# Side chains at the interface of a minibinder and a DUF4440 protein

The target, a DUF4440 domain-containing protein from Bacteroidota: MFKYFFTLCFLFSSALLAQDKQIVAVENAVTELVDAMVAGDASRLEKITDPNLSYGHSNGLIENQSEFIKALSSGVSNFTEIDIQNQTVSITGKTALVRHFLIGKTHNKDSAPGPVNLGVLTVWQKKGKSWILLARQAYKR

The starting minibinder, 93 residues long: NLLAVIIILFLIHLILWILEILEKIARGGSGKDIIEIIFLIIDELIMFLLFLKDVKMQFEIQAMREGKRRRQERQRRKFNGEDPDEEEEDRHN

Predicted structure:
Amino acid sequence: MFKYFFTLCFLFSSALLAQDKQIVAVENAVTELVDAMVAGDASRLEKITDPNLSYGHSNGLIENQSEFIKALSSGVSNFTEIDIQNQTVSITGKTALVRHFLIGKTHNKDSAPGPVNLGVLTVWQKKGKSWILLARQAYKR
Amino acid sequence: NLLAVIIILFLIHLILWILEILEKIARGGSGKDIIEIIFLIIDELIMFLLFLKDVKMQFEIQAMREGKRRRQERQRRKFNGEDPDEEEEDRHN
Repeated sequence: MFKYFFTLCFLFSSALLAQDKQIVAVENAVTELVDAMVAGDASRLEKITDPNLSYGHSNGLIENQSEFIKALSSGVSNFTEIDIQNQTVSITGKTALVRHFLIGKTHNKDSAPGPVNLGVLTVWQKKGKSWILLARQAYKR
Repeated sequence: NLLAVIIILFLIHLILWILEILEKIARGGSGKDIIEIIFLIIDELIMFLLFLKDVKMQFEIQAMREGKRRRQERQRRKFNGEDPDEEEEDRHN
């Protein structure tokens, strides 16, 4: 009798810890994406994104993985500061949906520095132990 | 604290397991009692492995959160020009 109770308690706690670990892993993937975007680091951006990436800008422009990486690594798109606010994470199986506000500054090539304030949806897919960005859509706030 | 709860539950389980082993030894160690003790040892090994998995997972989660916090603190200090390891940072102006 007692061993079944303790076994169920430990199985339940293991499931809760496993879920919490995945939420933290997704949050860390978002942080790495943000840091790689600010750095304009092509290698880091390639590692955190899917080859079939669909990256949507608030103006309706859609980039694939190579276009996204080239824009950031060349400085054509350049985030000088990104602050993530009001983040929510929802995980279903191997898919994570992350919503947040992206607040910061840009200094794009041949442009004046300026503020940015966007609502963002990111869609993540678990591949092995890693969470990889599959889609992103920004919208104006 | 979830780690504290996990540890307390395992300690209570361990005490009850020890008492059950002692009871079977006190009964005089028949062949059936010996078989039951073997299964209790196997069951305890399984419970201990589950306990270690939970403890290890809790430490992994805390390490992941601590790494994120240090990274965010370093970036906040860099943004404000407070990082003593920064050689050059034009954003402070």

The site ran along a largely helical stretch of the target. Near the N-terminus, target residues F6, F10 and L17 formed a hydrophobic surface. Farther along, the target became more polar, presenting D20, K21, E27, E32 and D35. Helix 1 of the binder met the hydrophobic part, while helix 2 followed the length of the site and reached a strand at target E81.

All structures and effects on binding described here came from computational prediction, and none from a laboratory experiment. Each candidate added one mutation to the working design, meaning the best sequence up to that point. Mutations always refer to the binder.

## The end of helix 2 and the tail

The first candidate, F79A, left predicted binding about the same. Binder F79, late in helix 2, had rested against target E81, whereas alanine made no lasting contact. The ring's contact with this acidic residue apparently contributed little, and the starting sequence remained the working design.

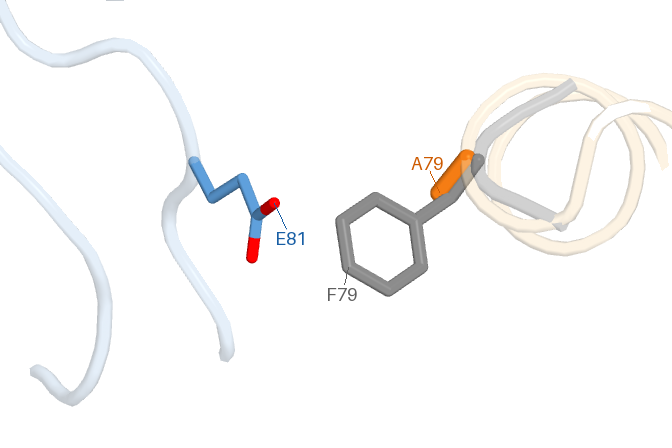
F79A is shown beside target E81, with the old side chain gray, the new one orange and target residues blue, as in all the close-ups. Dashes in these pictures mark polar contacts in a single prediction; the text goes by what most predictions agree on, which may be fewer bonds.

R91S was neither superior nor inferior by the score and was not kept. Neither residue engaged the target from this position in the binder's C-terminal loop. Elsewhere, binder K68 lost its salt bridge to target E27, binder R71 its contact with target T31, and binder Q75 its hydrogen bond to target D35, suggesting that these links carried little weight.

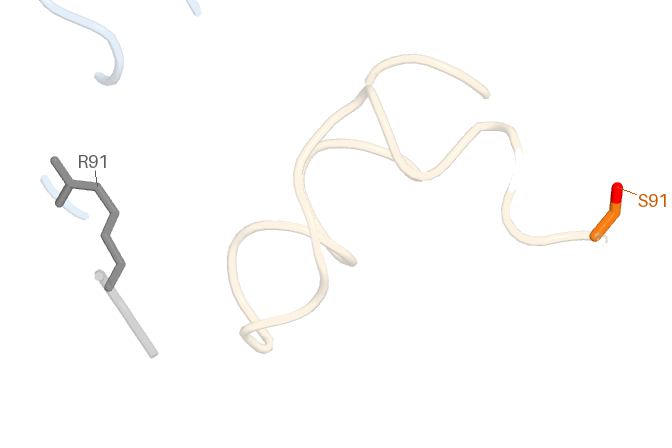
R91S is shown with the old binder laid onto the new pose and no target residue near enough to draw.

## Along the two helices and back to the tail

I61Q was predicted to diminish binding sharply. In helix 2, the isoleucine had nestled against target L17, D20 and K21, but with glutamine the model could not place the binder reliably. A branched hydrocarbon suits a leucine and the carbon portions of charged side chains, and a polar amide probably could not replace that packing. The binder kept I61.

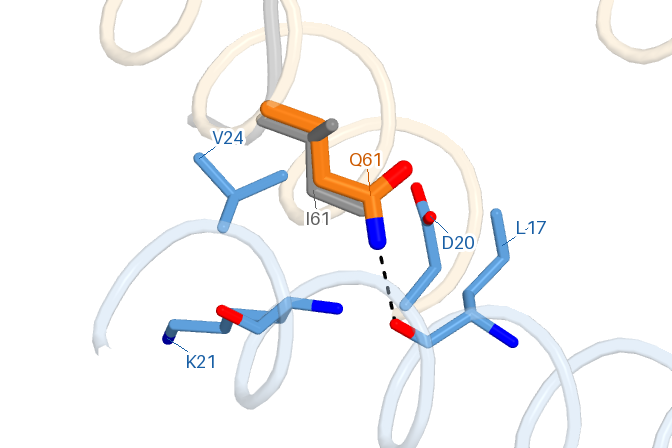
I61Q is shown with target L17, D20, K21 and V24.

In silico, L16K performed about as well as the working design, which stayed unchanged. The helix 1 leucine had lain against target F6, while lysine only grazed target M1 and F6. Binder R71 also lost its salt bridge to target D35. Close hydrophobic packing at binder position 16 therefore seemed dispensable.

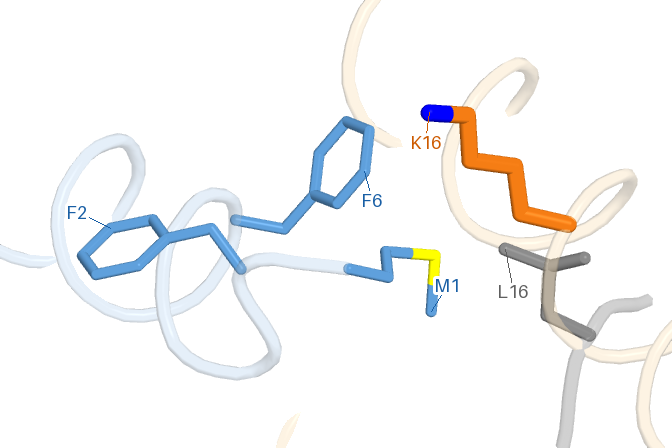
L16K is shown with target M1, F2 and F6.

R91T made no appreciable difference to predicted binding and was set aside. Like arginine and serine, threonine found no steady partner from the binder's tail. The hydrogen bond from binder Q75 to target D35 again disappeared without evident cost.

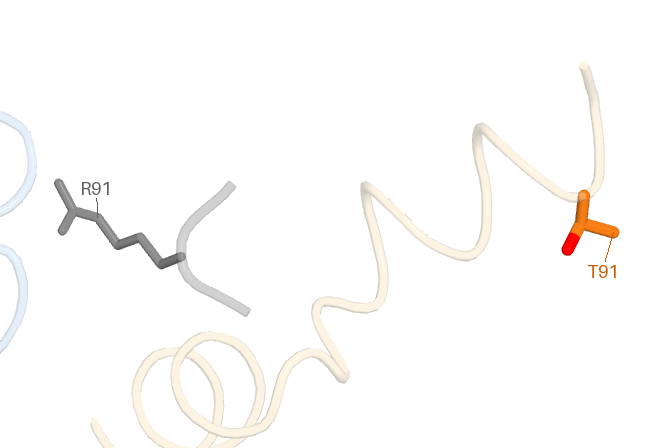
R91T is shown with the old binder superimposed on the new pose and no target residue within drawing range.

With F51K, the candidate was far less likely to bind, by the model, and was dropped. Binder F51 in helix 2 had packed against target F10, and after the mutation no dependable binding arrangement emerged. One plausible reason is the cost of bringing a charge onto a hydrophobic surface, where it loses contact with water.

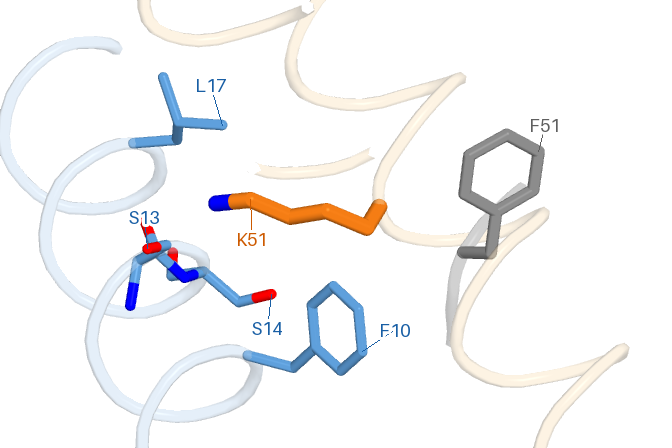
F51K is shown with target F10, S13, S14 and L17.

## The long face of helix 2

By the score, R71A was level with the working design, so the arginine stayed. It had touched target T31 and formed salt bridges with target E32 and D35, but also sat near the positive target R44. Alanine merely brushed target T31. Exposed salt bridges often yield little net energy, and relief from repulsion may have offset their loss.

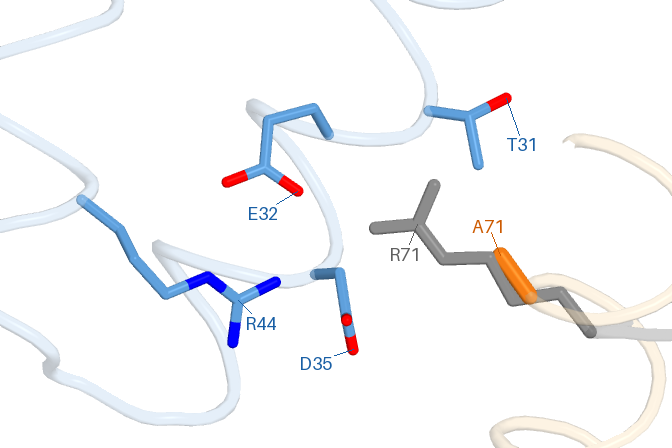
R71A is shown with target T31, E32, D35 and R44.

D43E was predicted to boost binding greatly and entered the working design. The aspartate had made no steady target contact, while glutamate formed a salt bridge with target K3. Its extra methylene probably brought the same negative charge within reach.

The surrounding contacts changed too. Binder L2 gained packing against target S13 and L16, as did binder I6 against target F10. Binder H13 and M47 left target F6, and binder D54 lost its hydrogen bond to target S13. The benefit may thus have reflected a better seating of helix 1 as well as the new charge pair.

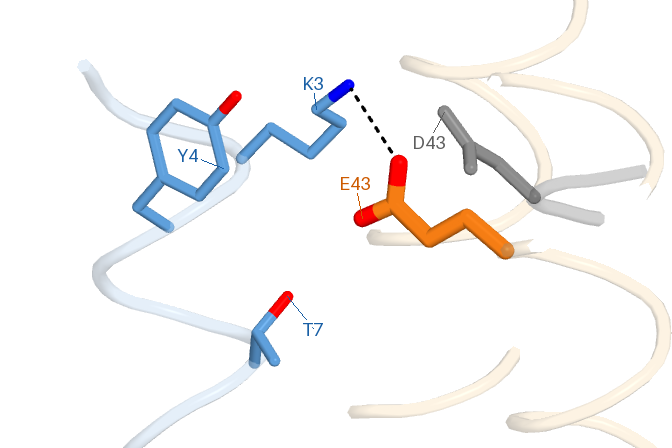
D43E is shown with target K3, Y4 and T7.

The R65K candidate was predicted to bind about as tightly as the new working design and was not adopted. Lysine preserved the arginine's packing against target V24 but not its salt bridge with target D20, which implied that the bridge was not essential.

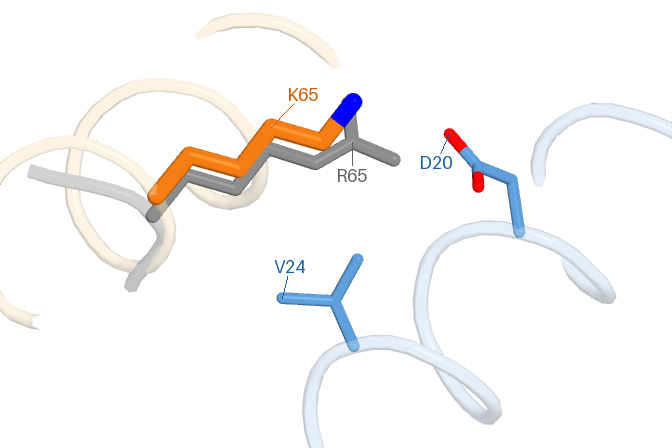
R65K is shown with target D20 and V24.

M57W underperformed in silico and was rejected. Tryptophan touched the same target residues as methionine, L17, A18 and K21, but the binder shifted. Binder E20, M47 and L50 gained contacts with target K3, L11 and S14, respectively. Meanwhile, binder L9 left target F6, binder M64 left target A25, and the bridge from binder E43 to target K3 broke. The rigid, bulky indole may have forced a move that flexible methionine did not require.

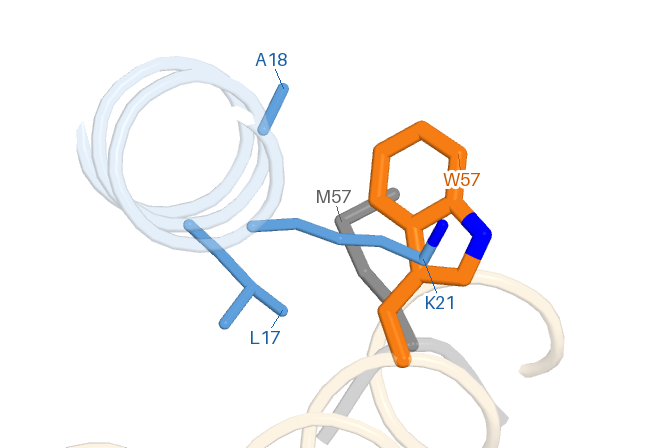
M57W is shown with target L17, A18 and K21.

## Around the target's N-terminus

M47F had little effect on predicted binding, and methionine was retained. Both side chains reached from helix 2 to target T7 and F10, although the mutation cost binder F10 its contact with target F10. This hydrophobic spot seemed to accept a ring without rewarding it.

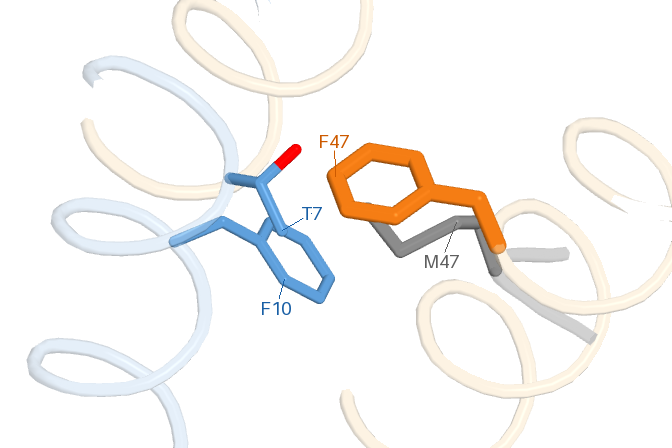
M47F is shown with target T7 and F10.

W17T was superior by the score and was carried forward alongside D43E. The helix 1 tryptophan had no consistent target partner, whereas threonine formed a hydrogen bond with target K3. A small polar group plausibly suited the lysine's surroundings better than a large ring did. The gain came even though binder L16 lost contact with target F2, and binder M47 with target T7.

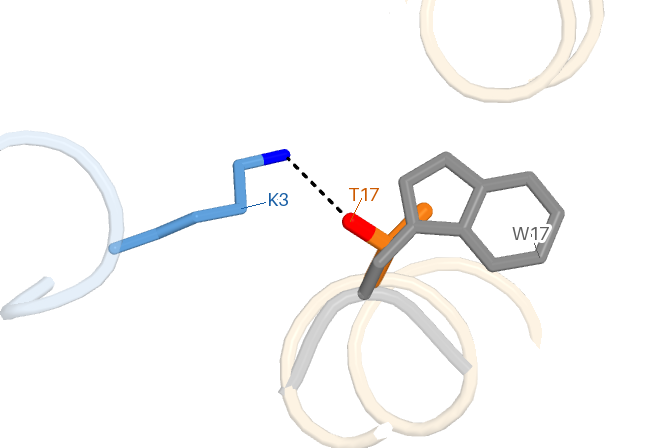
W17T is shown with target K3.

By the model, L16F was about as likely to bind as the working design, and it was not taken up. Phenylalanine lay against target K3 and F6, just as leucine had. Together with L16K, this suggested a tolerant position on helix 1.

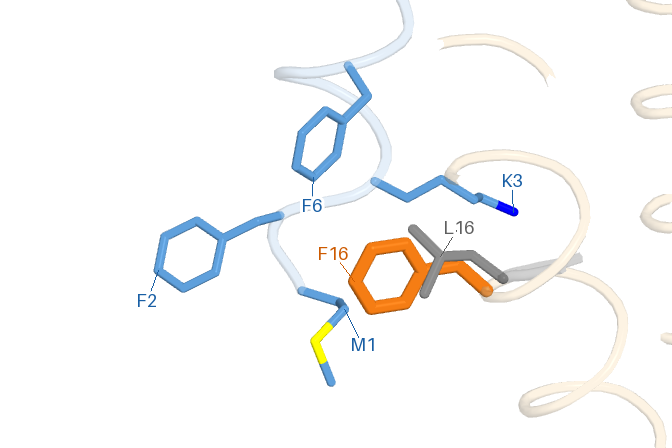
L16F is shown with target M1, F2, K3 and F6.

## The middle of helix 2

R65H left the computed outcome essentially unchanged, so arginine remained. Histidine kept the contact with target V24 and gave up the salt bridge to target D20. As with lysine, losing that bridge seemed to matter little.

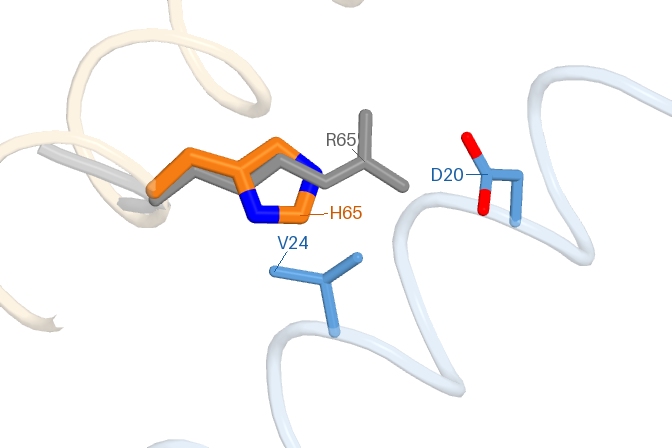
R65H is shown with target D20 and V24.

F51S roughly matched the working design in silico and was not carried forward. Serine still touched target F10, as phenylalanine had. Since a small polar residue was tolerated, the earlier F51K result more likely reflected lysine's charge or length than the missing ring. However, the binder had since acquired D43E and W17T, which might have cushioned the change.

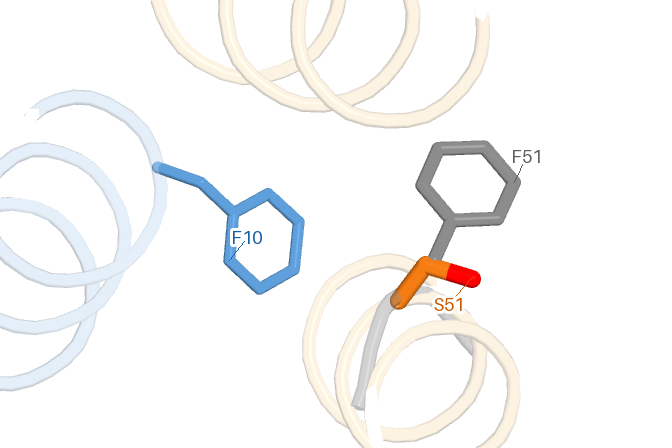
F51S is shown with target F10.

The D54F candidate was predicted to bind much more weakly and was discarded. Both residues packed against target S14 and L17, but only aspartate made a hydrogen bond to target S14. Covering that hydroxyl with a large ring that could not replace the bond was a likely cause, despite the hydrophobic neighborhood.

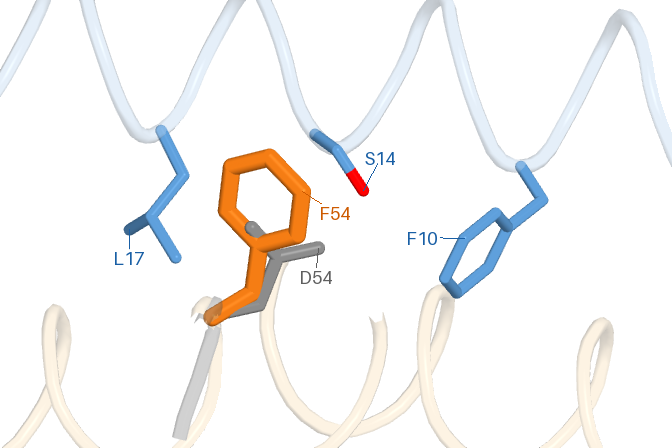
D54F is shown with target F10, S14 and L17.

K68I outperformed the working design in silico and was kept. Lysine had formed a salt bridge with target E27, while isoleucine packed against target E27 and N28. Binder F79 also gained a contact with target G104. Compact packing on the carbon portions of polar residues may have been worth more than a flexible, exposed charge pair.

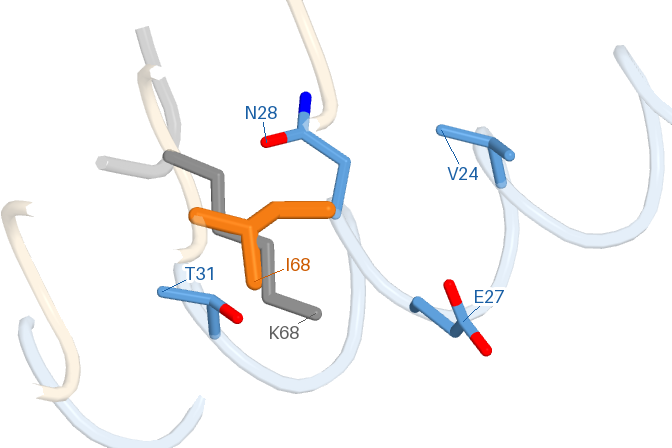
K68I is shown with target V24, E27, N28 and T31.

## The interface as a whole

The best design overall combined D43E, W17T and K68I. It was far superior to the start by the score, and its interface was predicted with confidence.

Its sequence: NLLAVIIILFLIHLILTILEILEKIARGGSGKDIIEIIFLIIEELIMFLLFLKDVKMQFEIQAMREGIRRRQERQRRKFNGEDPDEEEEDRHN

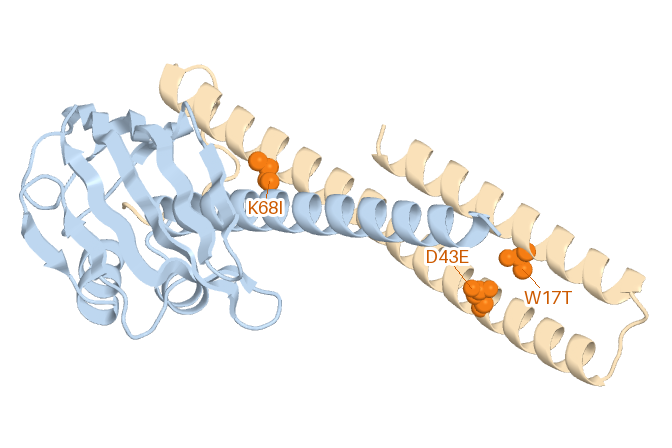
The final complex is shown with the target pale blue, the binder pale orange and the side chains that differ from the start as orange spheres.

The predictions favored polar partners for target K3: a glutamate long enough to reach it from binder position 43, and a small hydrogen-bonding threonine at 17. Binder E20 also paired with this lysine in the final complex. Nearby, binder I6, L9, F10, M47, L50 and F51 surrounded target F10 with hydrophobic side chains. Along helix 2, the model preferred aspartate at 54 for target S14, flexible methionine at 57 and isoleucine at 61 around target L17 and K21, and isoleucine at 68 against target E27 and N28.

Binder positions 16, 47, 65, 71, 79 and 91 tolerated the substitutions tried, with no clear predicted gain. The choices to avoid, by the model, were lysine at binder position 51, bulky aromatic rings at 54 and 57, and a polar amide at 61.